Client: The target is a DUF4157 domain-containing protein from Bacteroidota: MEGIDFSILEHSFPARMAAYNLKARKVAIVFGNTIHLYGATTKEFLENTAWVKHELCHIRQYKQYGFWGFIARYLFESLRSGYYNNRFEVEARAAEHL

The starting nanobody, numbered sequentially along its chain, is: EVQLQASGGGLVQPGGSLRLSCAASGIIFRYFHVSWYRQAPGKQREVVATINTDGIINYQDSVEGRFTISRDMAKNTVYLQMNSLKPEDTAVYFCNATFLSFISAEYWGQGTQVTVSS

The predicted pose of the binder on its target:
Amino acid sequence: MEGIDFSILEHSFPARMAAYNLKARKVAIVFGNTIHLYGATTKEFLENTAWVKHELCHIRQYKQYGFWGFIARYLFESLRSGYYNNRFEVEARAAEHL
Amino acid sequence: EVQLQASGGGLVQPGGSLRLSCAASGIIFRYFHVSWYRQAPGKQREVVATINTDGIINYQDSVEGRFTISRDMAKNTVYLQMNSLKPEDTAVYFCNATFLSFISAEYWGQGTQVTVSS
């Protein structure tokens, strides 16, 4: 976790739209180095260790491939292998336990 | 429409057992971290047990050894087997499903009452 610069934005409009479309009370979206929250506070997010580790892994992936480079690769992986076997999500799930 | 239907609560004597069920529609539990929470009167809601998408399980210290979380993928249902129940286990129990991805979302079920009383 240490050494990764990231920001948290509460009451995010993109996250609110995602919550509406997913019919979910709490949503987080990772864009670049920023974690967009709706329905959850920064405290709630930071207290959930697995959630933090999962999303920081995506921030590292954004840094590794660039913003659009990661998005493109993520979408390709989802089409090729599906969500669960998407290598970026496999990596993020593994990060939950580190 | 996402719905989590929690059931199986009731009144039992100390030392008794109950099995709670959480059946889902609109989502597939395979892709979710599923947790049981409980909220006793006048207390904050607390996590009791979790099972993640990879099958890794965690328990609150006070219930470890007495409660067992499990899932049935064919029925899209998560269970909480509660043994050796104590009065302090009295609470409303809720299931929670959390999708962790670069877009994360959380869903809650309705509560089911568990009462442990002599």

Consultant: All structures and binding outcomes here are computed predictions, not measurements.

Client: Does the p.Asp54Glu candidate bind less well than the starting design?

Consultant: No, it is predicted to bind about as well. In CDR2, Asp54 hydrogen-bonds to target Tyr84 and forms a salt bridge with target Arg93. The longer glutamate only grazes target Tyr84 and His97, so those polar links appear dispensable. The start remains the working design.

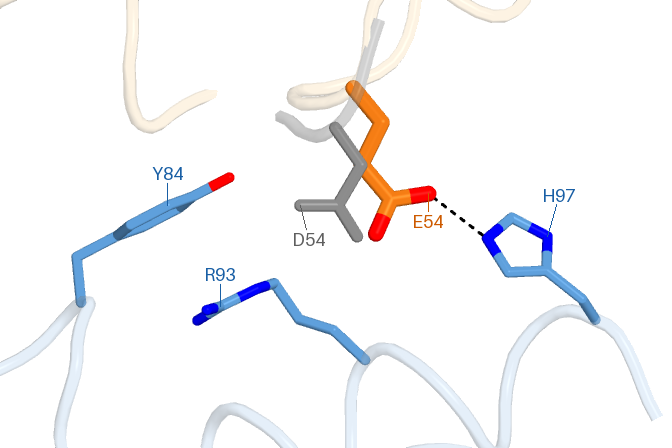
The p.Asp54Glu edit by target Tyr84, Arg93 and His97, with the old side chain gray, the new orange and target residues blue. Throughout, dashed lines are the polar contacts of just the one model drawn; some don't hold up in repeat predictions, and the text doesn't count them.

Client: I'm worried p.Arg30Asn might wreck binding. Should I be?

Consultant: No, it seems to leave predicted binding alone. Both side chains at this CDR1 position merely brush target Tyr84, suggesting the charge contributes little. The edit is not kept.

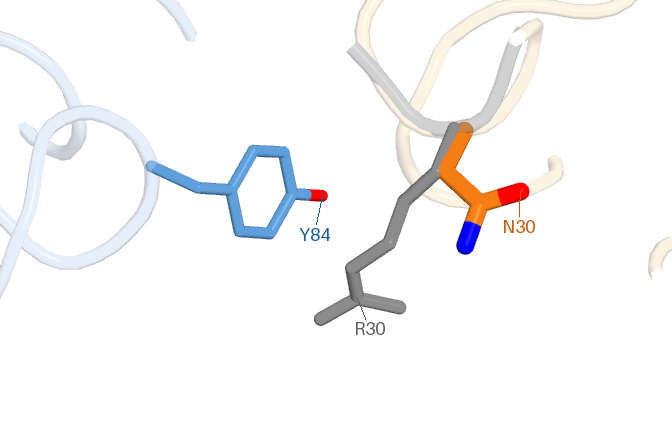
The p.Arg30Asn edit with target Tyr84.

Client: Does p.Phe99Tyr weaken or strengthen binding?

Consultant: Neither; the prediction is steady, and Phe99 stays. Either ring at this CDR3 position rests against target Tyr83. With tyrosine, binder Leu100 loses its backbone hydrogen bond to that residue, and binder Asp54 trades target Tyr84 and Arg93 for His97.

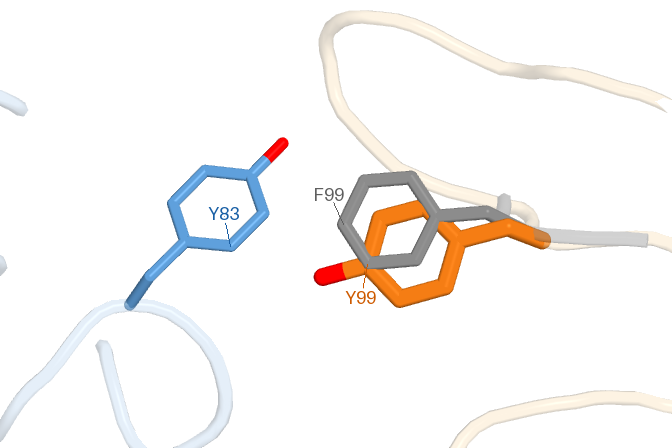
The p.Phe99Tyr edit with target Tyr83.

Client: What do p.Ser101His and p.Phe102Ser together do to the binder's grip?

Consultant: They greatly weaken the predicted grip and are dropped. In CDR3, Ser101 hydrogen-bonds to target His54, Tyr74 and Glu89, while Phe102 lies against target His58 and Tyr74 and pairs backbones with Val30. The candidate has no reliable modelled placement. Crowding at 101 or lost packing at 102 could be responsible.

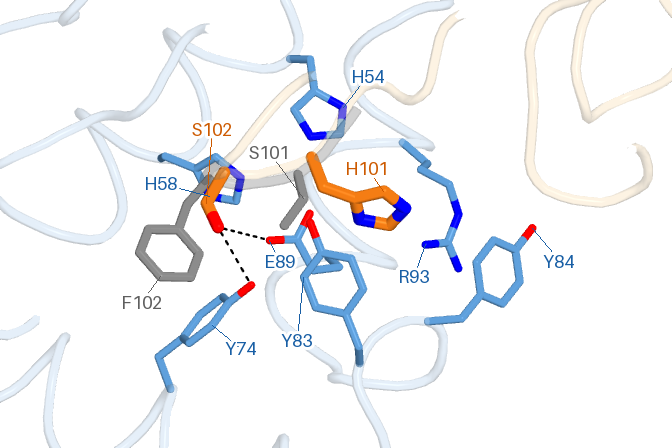
The p.Ser101His and p.Phe102Ser edits amid target His54, His58, Tyr74, Tyr83 and Glu89.

Client: True or false: relative to the working design, p.Tyr107Trp would favor binding.

Consultant: False; predicted binding is essentially unaffected, so Tyr107 stays. Both CDR3 rings touch target Ala24 and hydrogen-bond to the backbone of target Leu22. Tryptophan also reaches the backbone of target Lys23, without evident benefit.

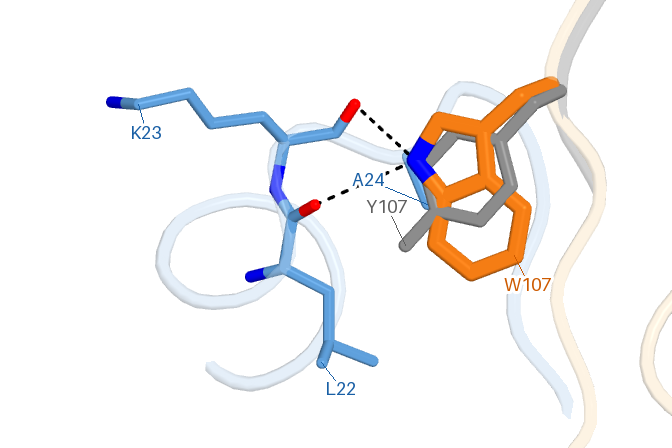
The p.Tyr107Trp edit with target Leu22, Lys23 and Ala24.

Client: Does the p.Glu106Leu candidate bind less well than the working design?

Consultant: No, it is predicted to bind better and becomes the working design. In CDR3, Glu106 forms a salt bridge with target Lys26. Leucine gives that up, keeps the backbone pairing and packing with Lys26, and adds contact with target Trp51. Covering an aromatic surface probably repays more than the charge pair, whose partners water can also satisfy.

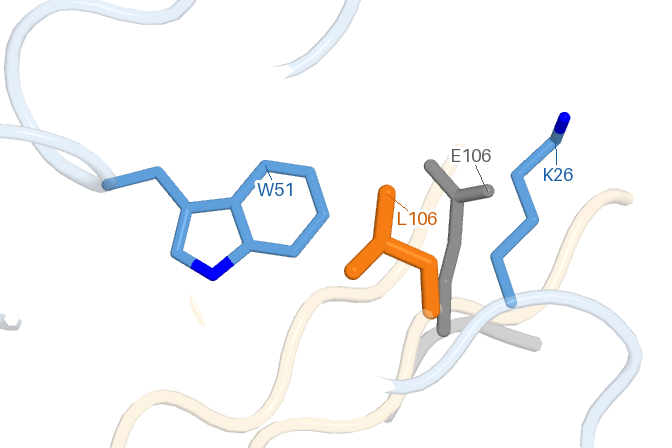
The p.Glu106Leu edit with target Lys26 and Trp51.

Client: Should I worry that p.Phe99Asp might wreck binding?

Consultant: Yes, binding is predicted to worsen sharply, so Phe99 stays. Aspartate finds no stable partner where the ring met target Tyr83. Binder Phe102 also loses its backbone pairing with target Val30, while binder Ile103 picks up target Ala18 and Leu22. The ring may help seat the whole loop.

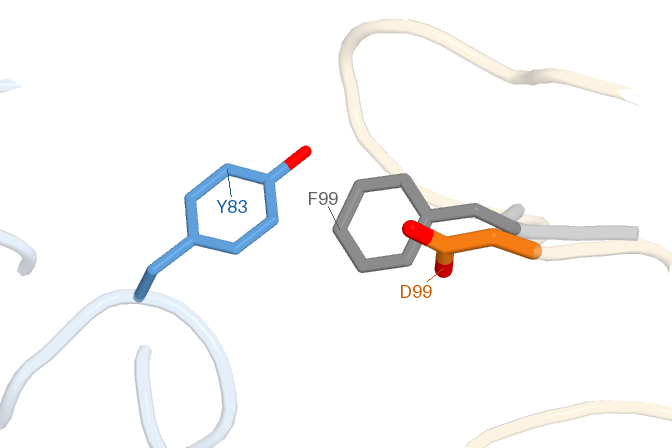
The p.Phe99Asp edit with target Tyr83.

Client: With Leu106 in place, does p.Phe99Tyr weaken or strengthen binding?

Consultant: It weakens predicted binding this time and is rejected. Tyrosine still lies against target Tyr83, so the contacts don't explain the drop. An edit tolerated in one background can evidently cost something in another.

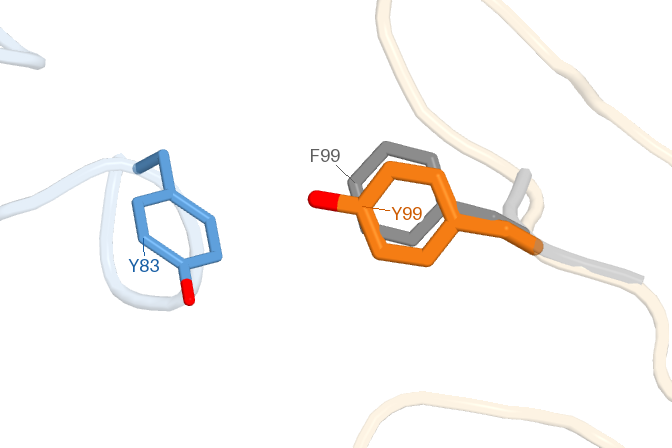
The p.Phe99Tyr edit beside target Tyr83.

Client: Does p.Ile56Ala loosen or tighten the grip?

Consultant: Neither, the modelled grip is essentially unchanged. In the working design, CDR2's Ile56 only skims target His97, and alanine makes no lasting contact, so there is probably little to lose. Binder Asp54 also releases target Tyr84. Ile56 stays.

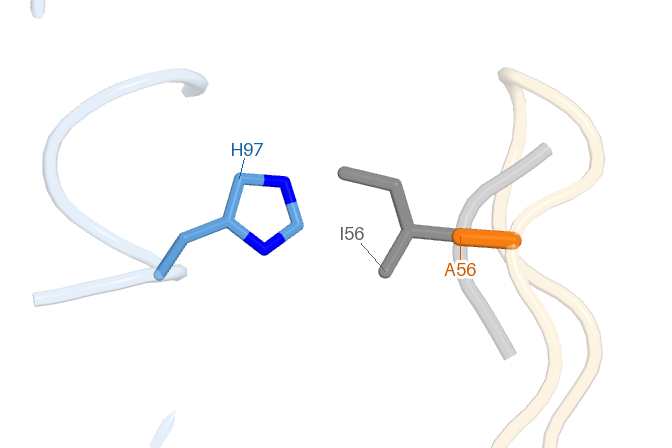
The p.Ile56Ala edit with target His97.

Client: True or false: p.Ala105Pro would favor binding.

Consultant: False; it is predicted to disfavor binding and is dropped. In CDR3, Ala105 lightly touches target Leu22, Ala24, Lys26 and Val27. Proline packs against Leu22, but binder Leu100 and Asp54 lose hydrogen bonds to target Tyr83 and Tyr84, respectively. Binder residues 104 and 106 both pair with a target strand, and proline's constrained backbone may fit poorly between them.

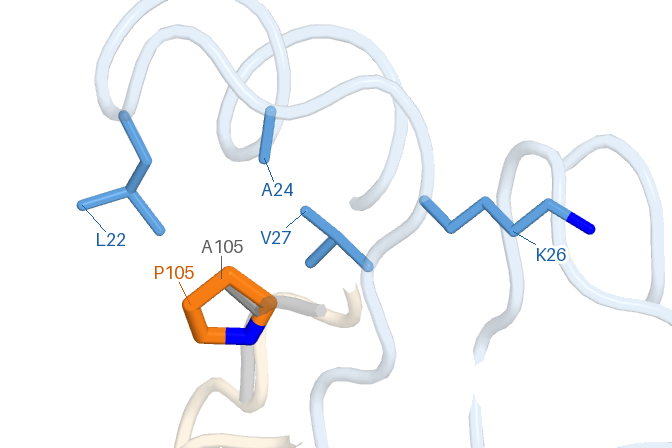
The p.Ala105Pro edit with target Leu22, Ala24, Lys26 and Val27.

Client: Does the p.Thr53Val candidate bind less well than the working design?

Consultant: No, about as well in the prediction. Swapping this CDR2 hydroxyl for a methyl turns glancing contact with target Tyr84 and Arg93 into real packing, while binder Ser101 loses its packing with target Tyr83. The changes may offset each other, and Thr53 stays.

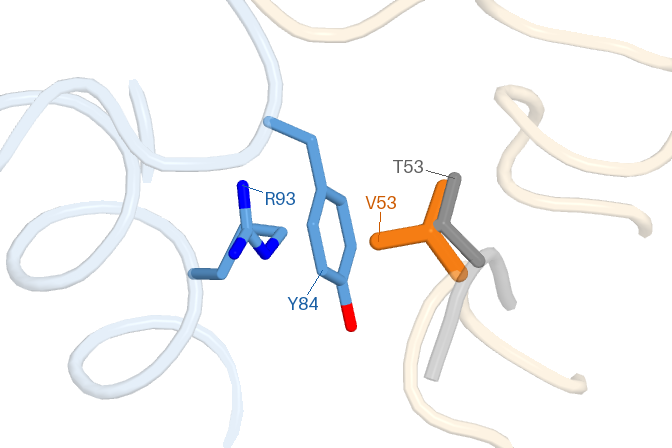
The p.Thr53Val edit with target Tyr84 and Arg93.

Client: I'm worried p.Ser101Gly with p.Phe102Asn might wreck binding. Should I be?

Consultant: No, predicted binding holds level, though the pair is not adopted. Glycine exchanges serine's packing against target Tyr83 for a backbone hydrogen bond to target His54. Asparagine preserves phenylalanine's pairing with target Val30 and packing against His58 and Tyr74, and adds a side-chain hydrogen bond to the Val30 backbone. At least beside glycine, position 102 seems not to need a ring.

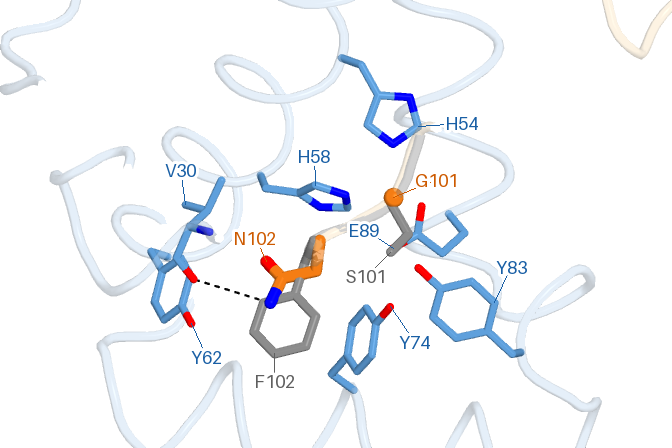
The p.Ser101Gly and p.Phe102Asn edits amid target Val30, His54, His58, Tyr74, Tyr83 and Glu89.

Client: Does p.Asn52Ser weaken or strengthen binding?

Consultant: It strengthens predicted binding and joins the working design. In CDR2, Asn52 hydrogen-bonds to target His97, whereas serine just brushes target Glu96 and His97. Binder His33 moves from target Glu96 to Ala50, and binder Tyr107 leaves target Leu22 and Ala24. Meanwhile the nanobody's framework engages target Glu47, through packing by Tyr37 and a salt bridge from Arg45. The smaller residue may let the binder settle differently.

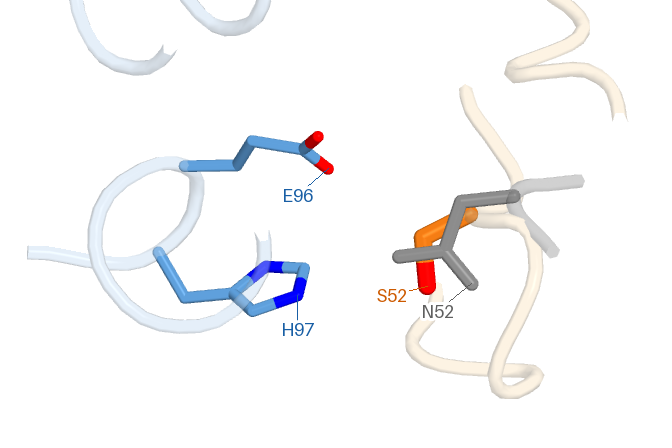
The p.Asn52Ser edit with target Glu96 and His97.

Client: What happens to the grip with p.Asp54Glu and p.Phe99Arg?

Consultant: It is predicted to weaken greatly, and neither is kept. Glu54 forms a salt bridge with target Arg93, where aspartate now only grazes target Tyr84. But Arg99 fails to replace the ring's contact with target Tyr83, and the framework lets go of target Glu47. Earlier single edits make position 99 the likelier cause, though this pair cannot prove it.

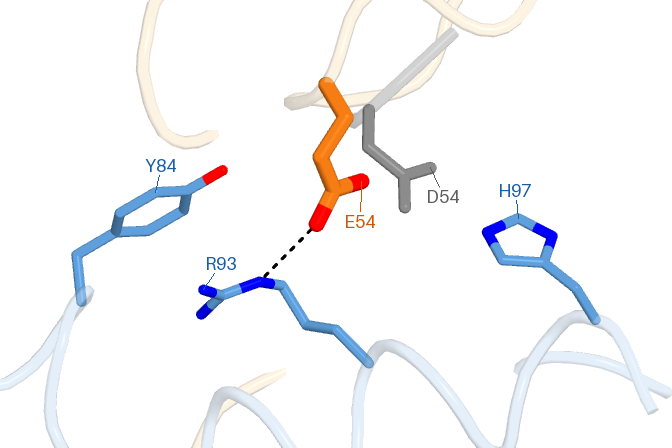
The p.Asp54Glu edit with target Tyr84, Arg93 and His97.

Client: True or false: p.Leu100Gly with p.Phe102Ile would favor binding.

Consultant: False; the pair is predicted to disfavor it and is set aside. In CDR3, Leu100 nestles among target Ala50, Trp51, His54 and Glu96, while glycine offers only backbone hydrogen bonds. Isoleucine keeps phenylalanine's contact with target Phe70 and Tyr74 but loses its backbone hydrogen bonds to target His58 and Glu89. Either the emptied space or the branching near the backbone could hurt.

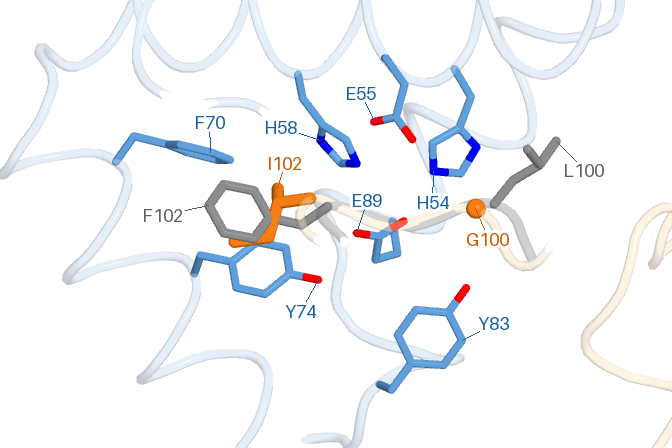
The p.Leu100Gly and p.Phe102Ile edits amid target His54, His58, Phe70, Tyr74, Tyr83 and Glu89.

Client: Does the candidate with p.Phe102Leu and p.Ala105Leu bind less well than the working design?

Consultant: No, it is predicted to bind far better, and both edits carry forward. Leu102 retains the backbone bonds to target Val30, His58 and Glu89. It packs against target His58, Phe70 and Tyr74, giving up phenylalanine's contact with Ile29 and Tyr62. Leu105, like alanine, only skims target Ala24, Lys26 and Val27, now with Leu22 too. Leucine may fit the pocket at 102 more comfortably, but these modest changes don't explain so large a gain, and neither edit can take sole credit.

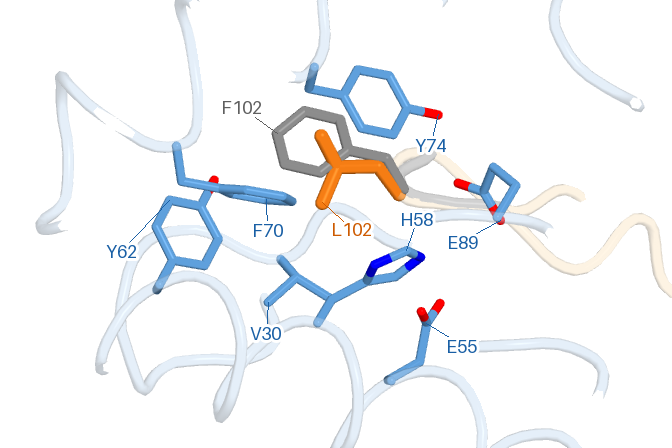
The p.Phe102Leu edit amid target Val30, His58, Tyr62, Phe70, Tyr74 and Glu89.

Client: Should I worry that p.Leu102Gly might wreck binding?

Consultant: Yes, predicted binding worsens greatly, so Leu102 stays. Glycine loses the packing against target His58, Phe70 and Tyr74 and the pairing with Val30, retaining only a backbone hydrogen bond to Glu89. A side chain here probably both fills the pocket and holds the backbone in position.

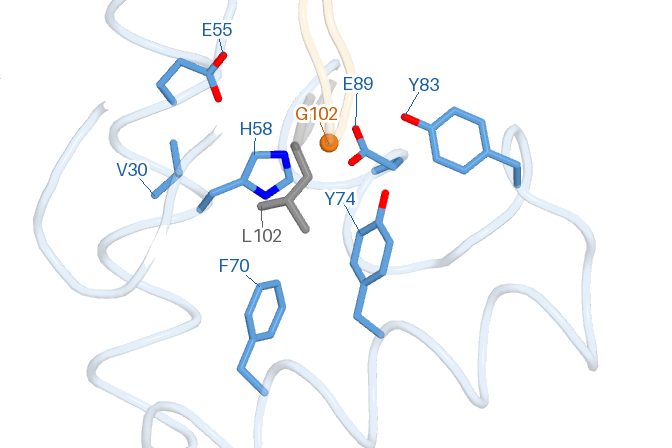
The p.Leu102Gly edit amid target Val30, His58, Phe70, Tyr74 and Glu89.

Client: Do p.Phe99Tyr and p.Ser104Leu together weaken or strengthen binding?

Consultant: They weaken predicted binding severely and are discarded. Phe99 rests on target Tyr83, and CDR3's Ser104 pairs backbones with target Ala28 while hydrogen-bonding to Trp51 and Glu55. The candidate has no trustworthy modelled arrangement. Leucine cannot make serine's side-chain bonds and may be too bulky, but Tyr99 has also hurt on its own, so the blame is uncertain.

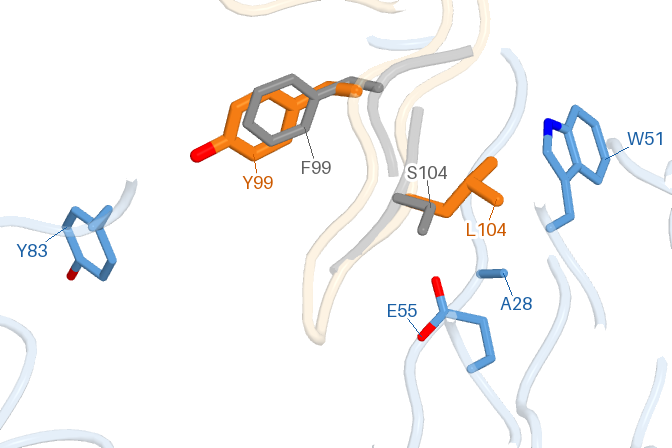
The p.Phe99Tyr and p.Ser104Leu edits with target Ala28, Trp51, Glu55 and Tyr83.

Client: Do p.Tyr31Trp and p.Leu100Phe loosen or tighten the grip?

Consultant: Neither, the predicted grip is about the same, and they are not kept. In CDR1, Trp31 packs against target Tyr84, which tyrosine only brushes. Phe100 meets the same target residues as leucine: Ala50, Trp51, His54 and Glu96. Binder Leu102 loses its backbone bond to target His58. The extra bulk seems to be accommodated without reward.

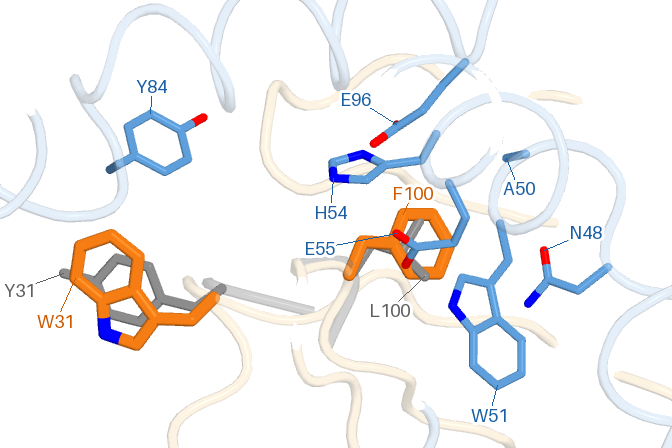
The p.Tyr31Trp and p.Leu100Phe edits amid target Ala50, Trp51, His54, Tyr84 and Glu96.

Client: Which design comes out best?

Consultant: The one carrying p.Asn52Ser, p.Phe102Leu, p.Ala105Leu and p.Glu106Leu. It is predicted to bind far better than the start, with a confidently modelled interface. Its sequence is: EVQLQASGGGLVQPGGSLRLSCAASGIIFRYFHVSWYRQAPGKQREVVATISTDGIINYQDSVEGRFTISRDMAKNTVYLQMNSLKPEDTAVYFCNATFLSLISLLYWGQGTQVTVSS

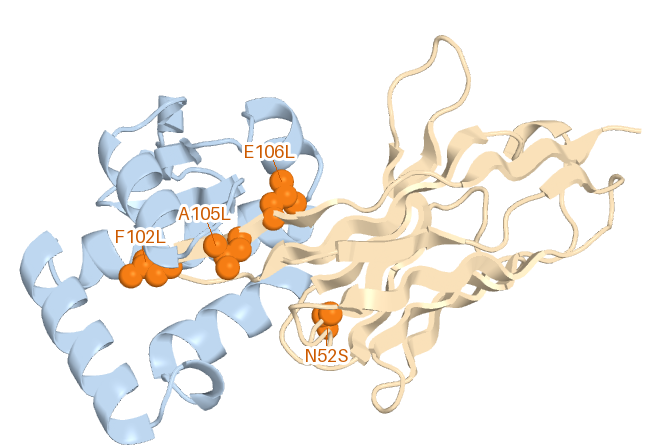
The final complex, with the target pale blue, the binder pale orange and side chains that differ from the start as orange spheres.

Client: What does this target want from a binder?

Consultant: The predictions favor a CDR3 whose positions 102, 104 and 106 pair backbones with target Val30, Ala28 and Lys26, with side chains fitted against the surrounding helices. On the binder, they favor phenylalanine at 99 against target Tyr83, and leucine at 106 against target Trp51. Position 100 seems to suit a sizeable hydrophobic residue, and 102 one that fills the space by target His58, Phe70 and Tyr74; the best design has leucine there and at 105. Small residues appear safest at 101 and 104, where Ser104 bonds to target Trp51 and Glu55. Serine is favored at 52, accompanied by framework contact with target Glu47.

The substitutions tried at binder positions 30, 53, 56 and 107 make little predicted difference. The predictions argue against charge or an added hydroxyl at 99, glycine at 102 and proline at 105, and, less certainly because those edits come in pairs, against glycine at 100 and bulk at 101 or 104.